A nanobody against a TusE/DsrC/DsvC family sulfur relay protein

The nanobody covers a mostly helical surface, where charged and polar side chains alternate with aromatic ones, on a TusE/DsrC/DsvC family sulfur relay protein from Pseudomonadota. All structures and changes in binding described here come from computation, with nothing measured.

Target: MSEARATADTLLIEGTEYRLDQGGYLLDSSCWTKGFAEAMAVKESLQLNPEHWQLIEFARNHYFRYDDTPAMRVLVKWTRKQFGNENGNSRYLYRLFPEGPGKQLSLLAGLPKPVSCI

Starting nanobody: QVQLVESGGGSVQAGGSLRLSCAASGKGFRSMWIGWFRQAPGKEREGVAALSWITGRTYYADSVKGRFTVSLDNAKNTVYLQMNSLKPEDTALYYCAAAWSPDGGELNPSEYDYWGQGTQVTVSA

This is the structural model for those sequences.
Amino acid sequence: MSEARATADTLLIEGTEYRLDQGGYLLDSSCWTKGFAEAMAVKESLQLNPEHWQLIEFARNHYFRYDDTPAMRVLVKWTRKQFGNENGNSRYLYRLFPEGPGKQLSLLAGLPKPVSCI
Amino acid sequence: QVQLVESGGGSVQAGGSLRLSCAASGKGFRSMWIGWFRQAPGKEREGVAALSWITGRTYYADSVKGRFTVSLDNAKNTVYLQMNSLKPEDTALYYCAAAWSPDGGELNPSEYDYWGQGTQVTVSA
Repeated sequence: MSEARATADTLLIEGTEYRLDQGGYLLDSSCWTKGFAEAMAVKESLQLNPEHWQLIEFARNHYFRYDDTPAMRVLVKWTRKQFGNENGNSRYLYRLFPEGPGKQLSLLAGLPKPVSCI
Repeated sequence: QVQLVESGGGSVQAGGSLRLSCAASGKGFRSMWIGWFRQAPGKEREGVAALSWITGRTYYADSVKGRFTVSLDNAKNTVYLQMNSLKPEDTALYYCAAAWSPDGGELNPSEYDYWGQGTQVTVSA
């Protein structure tokens, strides 16, 4: 990612400016707040429930621990463990994130664009 | 880059109460887990309680369940440890600590990256 291609839109929330890349992803993941996630949810037409927040936490923890956003397989495995076998599948994740679990989760969690935007 | 400052320690008789505070500052602390740890003389540091800043999920050591409560004040950037029904065995130096990803080690000191200086709690019989 070049500095010239990092010219970005901004999201202003209660006096705090958040810089986004051209795809709308937060440029500096360590500046993320819950307020950022809530504002992004409005932009994504999502109503965040407890399952969304747990997945956001998981994705952020995964990113800072492994320096990588969680792949779809990783999300499904974790969801099965946390929410039960009946919800351990991509269909459940698409119900939570209709425009694509990887894409929308990274947008909400303030993480880089995932390798596979689904 | 994260700074943590504990306060609220002191001396109290058994059965009493204290509230510890952990004031957080720096970059990114609102995305972290905050844990409370304690170390009595001659003992290893042990986990007491932990709280996710993001989800509000909490974990407690069995020895403090029902007596201690961890909570968060976002406006003050502070995590509290309310300690009720204190016992002499709760006497220790109490630390707050922060971690990005404790993942199953929420009460394990080795998972925590940033540490405060500690505040002394003394419970007399």

Numbering runs sequentially along each chain, without an antibody scheme. Each candidate makes one swap in the incumbent, the best nanobody so far, and is compared with it.

Candidate 1. What does S52G do in CDR2, where the serine hydrogen-bonds to target E57? Result: Predicted affinity is higher, and this becomes the incumbent. Glycine only grazes E57, but binder T55 gains a backbone hydrogen bond to it and contact with target W53, while binder R57 reaches target Q54. Binder S31 loses contact with target W32. Removing the side chain may let the loop settle closer.

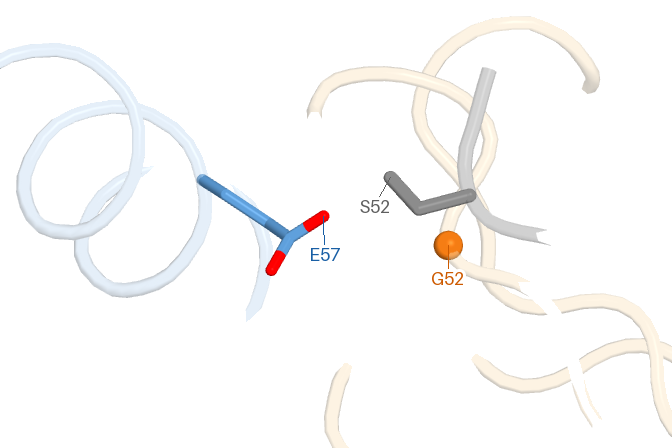
S52G beside target E57, with the old side chain gray, the new one orange and target residues blue. Here and below, any dashes link polar atoms that lie close in one sampled model; only those that persist from model to model count as bonds in the text.

Candidate 2. How does T55E fare, given that this CDR2 threonine touches target W53, Q54 and E57 and hydrogen-bonds to E57? Result: Predicted affinity is far lower, and no reliable binding arrangement emerges. The swap probably sets a negative charge against E57 while removing the hydroxyl that suits it.

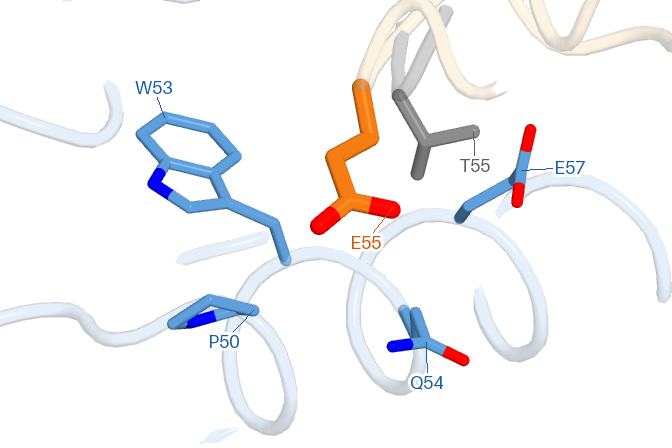
T55E with target P50, W53, Q54 and E57.

Candidate 3. In CDR2, I54 rests against target W32, W53 and E57, and its backbone hydrogen-bonds to target K34. What follows from I54N? Result: The candidate has much lower predicted affinity and cannot be placed with confidence. A polar amide is likely a poor substitute for hydrocarbon beside two tryptophans.

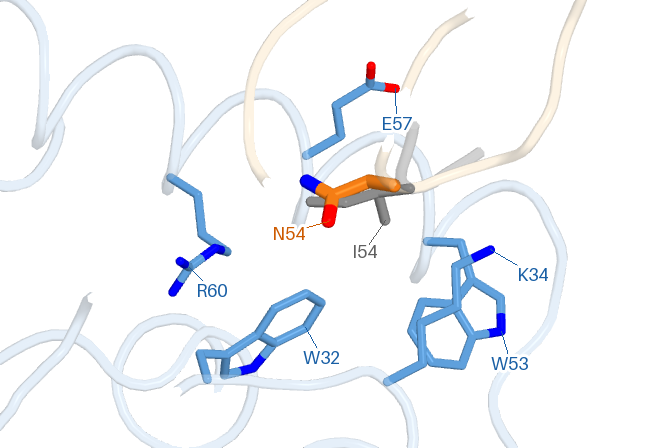
I54N with target W32, K34, W53, E57 and R60.

Candidate 4. What about S101N in CDR3, where serine touches target N61 and makes a backbone hydrogen bond to target R65? Result: Predicted affinity is about the same, so the incumbent stays. Asparagine lies against target F58 instead, apparently an even trade.

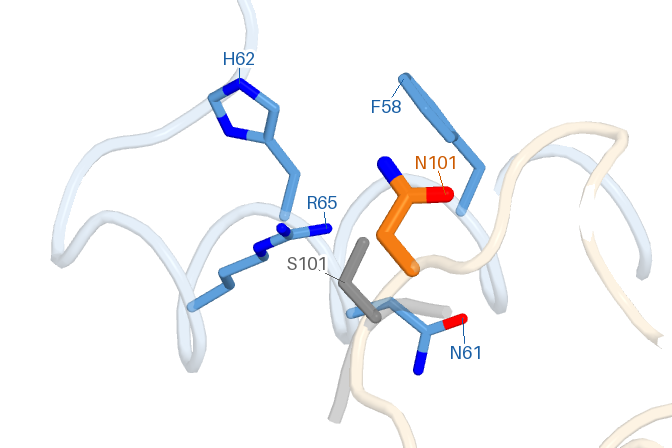
S101N with target F58, N61, H62 and R65.

Candidate 5. What is the effect of Y112F, at a CDR3 tyrosine with no lasting hold on the target? Result: Predicted affinity is higher, and the swap is kept. Phenylalanine makes no consistent contact either, so the contacts do not explain the gain.

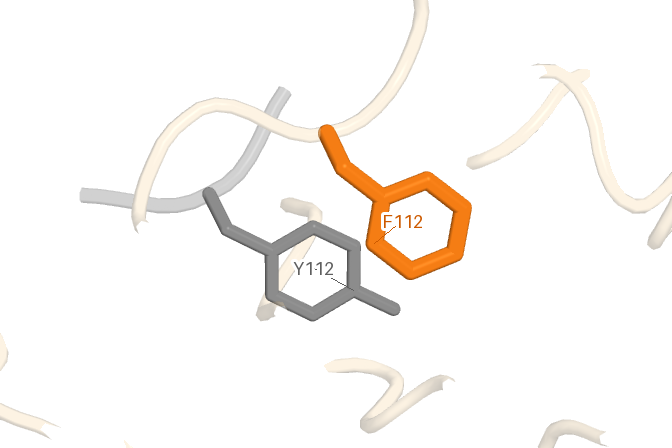
Y112F, with no target residue near enough to draw.

Candidate 6. G104 in CDR3 just brushes target Q82. What happens with G104Q? Result: Predicted affinity is essentially unchanged, and the swap is dropped. Glutamine skims target K81 and Q82. Binder I54 gains contact with target R60, and binder D103 loses contact with K81. This position seems peripheral.

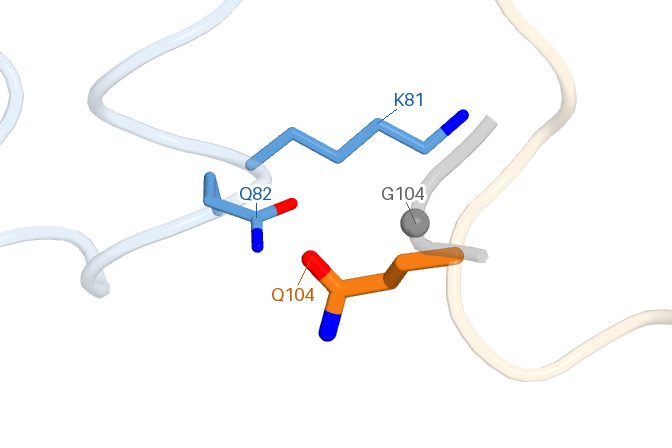
G104Q with target K81 and Q82.

Candidate 7. How does D113G compare, when this CDR3 aspartate only grazes target R65? Result: The incumbent stays, as predicted affinity holds level. Glycine has no regular contact. Binder D103 gains a hydrogen bond to target W78, while binder T55 loses its backbone bond to target E57. The aspartate's charge appears to contribute little.

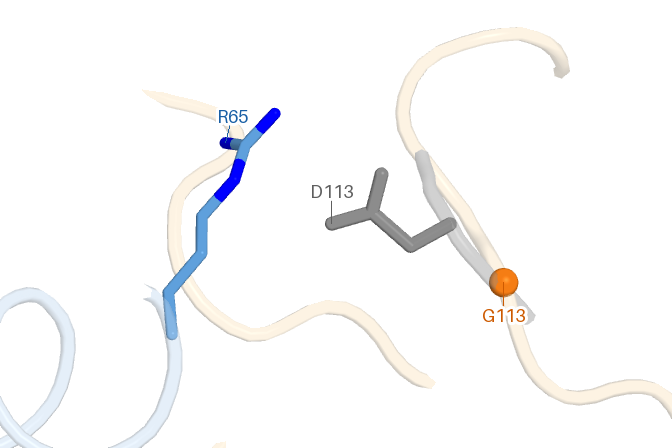
D113G with target R65.

Candidate 8. What comes of P102F, at a CDR3 proline that makes no consistent target contact? Result: Higher predicted affinity makes this the incumbent. The nanobody shifts, and the backbone of F102 hydrogen-bonds to target N61. Binder W33 switches its hydrogen bond from target E57 to N61, binder S31 regains target W32, and binder W100 reaches target S30. Backbone bonds from S31 to N61 and from binder T55 to E57 disappear. Proline restricts the backbone and lacks an amide hydrogen, so its removal may matter more than the new ring.

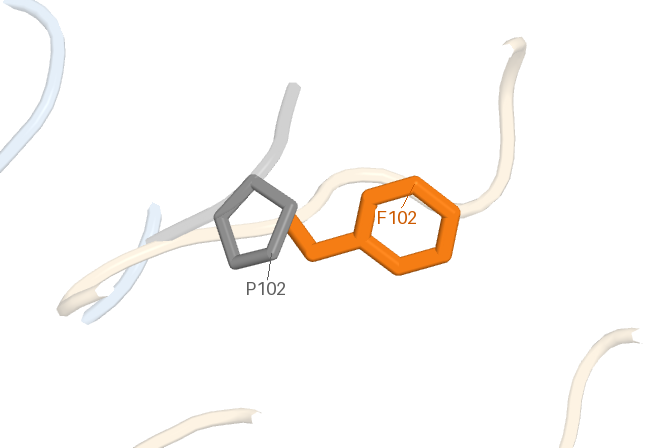
P102F, with the old binder laid onto the new pose and no target residue near enough to draw.

Candidate 9. Binder T55 now touches target W53 and E57 and hydrogen-bonds to E57. What does T55I do? Result: Predicted affinity is far lower. Isoleucine retains only the W53 contact. It is branched like threonine but, like the earlier glutamate, has no hydroxyl, which suggests that the hydrogen bond to E57 is important.

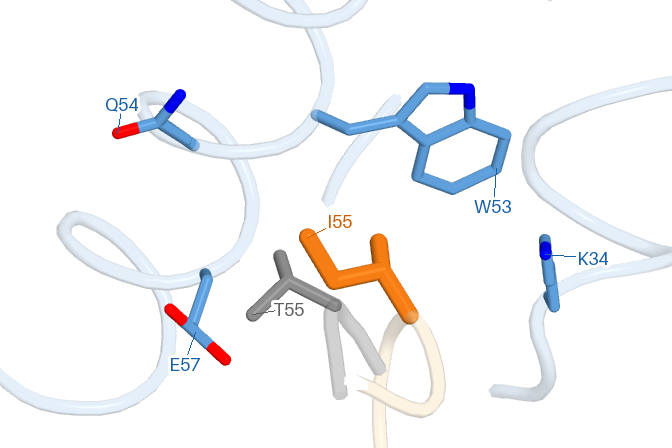
T55I with target K34, W53, Q54 and E57.

Candidate 10. What changes with D103E, where the CDR3 aspartate forms a salt bridge with target R65? Result: Predicted affinity hardly moves, and aspartate stays. Glutamate keeps the bridge and also lies against R65. The flexible arginine can probably accommodate either length of acid.

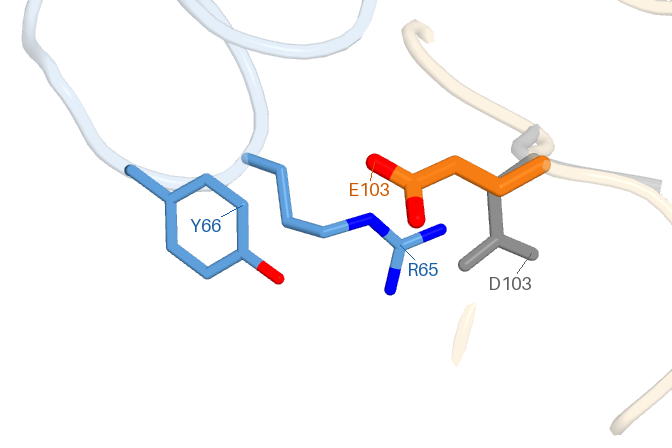
D103E with target R65 and Y66.

Candidate 11. How does I54Y fare, with the isoleucine contacting target W32 and E57 and its backbone bonded to target K34? Result: Much lower predicted affinity comes with no dependable placement on the target. Tyrosine may be too bulky for a site that seems to suit a compact, nonpolar side chain.

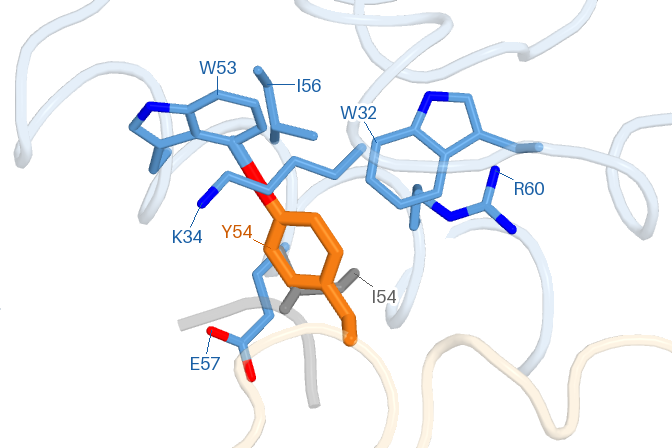
I54Y with target W32, K34, W53, I56, E57 and R60.

Candidate 12. In CDR1, K27 forms a salt bridge with target D28 and touches target C31. What does K27R bring? Result: Predicted affinity is far lower. The nanobody shifts, and arginine bridges to target D67, lying against target F64 and hydrogen-bonding to its backbone. Binder S31 trades target W32 for R60 and N61. Binder W33 loses its hydrogen bond to N61, and binder R57 its salt bridge with target E57. Despite the conserved charge, the larger head group seems to favor another partner at the expense of the wider interface.

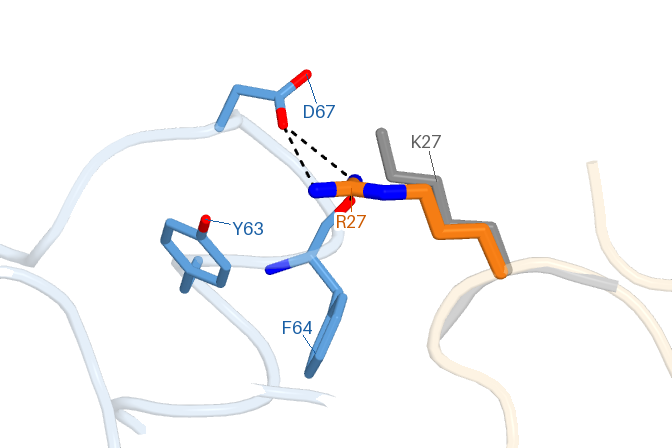
K27R with target Y63, F64 and D67, the old binder laid onto the new pose.

Candidate 13. What about W100I, where the CDR3 tryptophan spans target S30 and F64? Result: The swap leaves predicted affinity much lower. Isoleucine keeps only F64. Binder W33, I54 and R57 gain contacts with target E57, W53 and Q54, respectively. However, binder S31 and W33 lose hydrogen bonds to target R60 and N61, and binder D103 loses its bridge to target R65. The broad ring probably helps hold the loops in position.

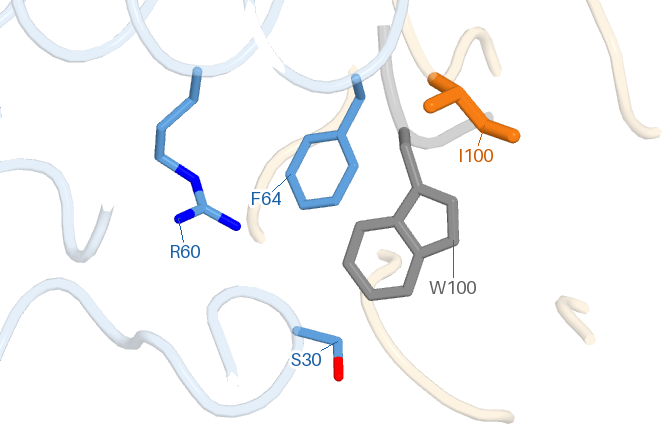
W100I with target S30, R60 and F64.

Candidate 14. Binder S101 now touches only target N61. How does S101W compare? Result: Predicted affinity is higher, and this candidate takes over as incumbent. Tryptophan lies against target N61, F64 and R65. Its large, flat ring likely covers aromatic and arginine surface that neither serine nor asparagine can span.

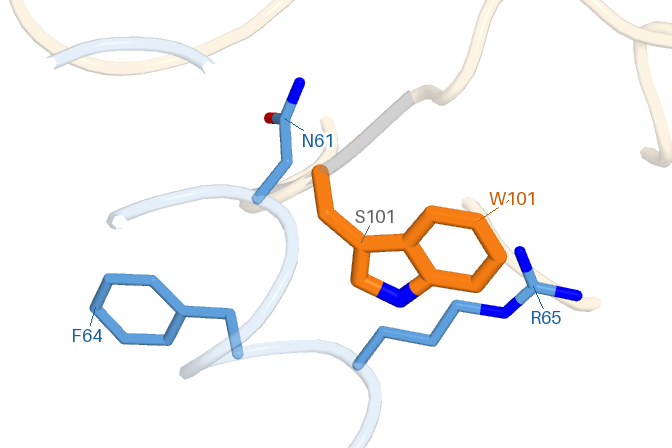
S101W with target N61, F64 and R65.

Candidate 15. What follows from W101A, at the tryptophan touching target N61, F64 and R65? Result: With alanine, predicted affinity is lower, so tryptophan stays. Only the N61 contact survives at this position, although binder E111 gains a salt bridge with R65. This supports the inference that the ring's coverage matters.

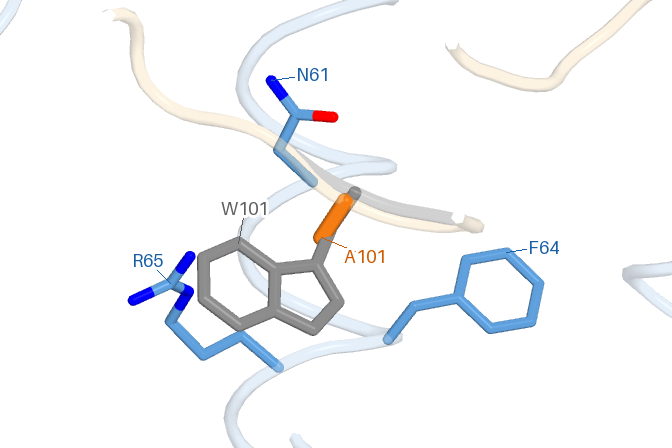
W101A with target N61, F64 and R65.

Candidate 16. Binder I54 still touches target W32 and E57, with its backbone bond to target K34. What does I54Q do? Result: Predicted affinity is far lower, and the binding arrangement is uncertain. Glutamine, asparagine and tyrosine all introduce a polar group and change the shape, suggesting that this site needs isoleucine's compact hydrocarbon.

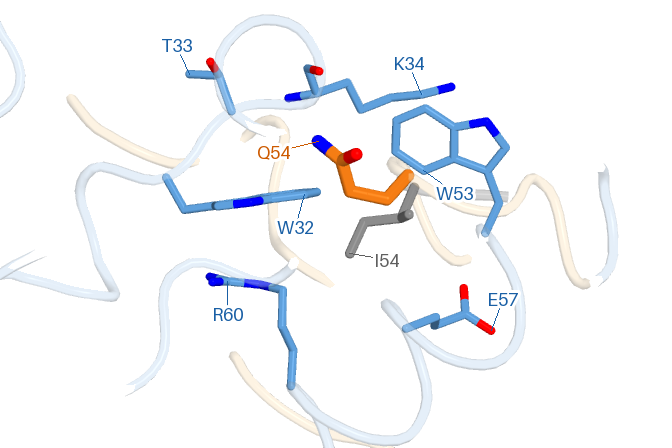
I54Q with target W32, T33, K34, W53, E57 and R60, the variant laid onto the earlier design's pose.

The best design overall is candidate 14, carrying S52G + S101W + P102F + Y112F. Its predicted affinity is far higher than the starting nanobody's, and its interface is modelled with confidence.

Final nanobody: QVQLVESGGGSVQAGGSLRLSCAASGKGFRSMWIGWFRQAPGKEREGVAALGWITGRTYYADSVKGRFTVSLDNAKNTVYLQMNSLKPEDTALYYCAAAWWFDGGELNPSEFDYWGQGTQVTVSA

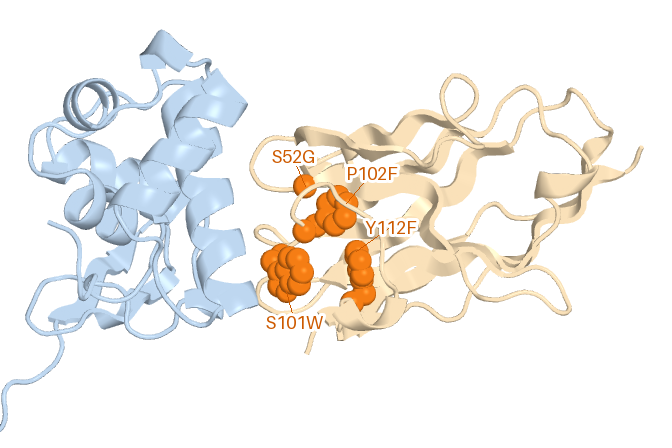
The final complex, with the target pale blue, the binder pale orange and side chains that differ from the start as orange spheres.

In CDR1 and CDR2, the predictions favor binder K27 opposite target D28, nonpolar I54 against target W32, and the hydroxyl of binder T55 at target E57, with glycine at binder position 52. Binder S31, W33 and R57 bond to target R60, N61 and E57, respectively, though no swap tests them.

In CDR3, they favor tryptophans at 100 and 101 around target F64, phenylalanine over proline at 102, and phenylalanine over tyrosine at 112. Either acid at 103 pairs with target R65, while the swaps at 104 and 113 make little difference. The binder changes to avoid, by these predictions, are arginine at 27, polar or bulky residues at 54, loss of the hydroxyl at 55, and smaller side chains at 100 or 101.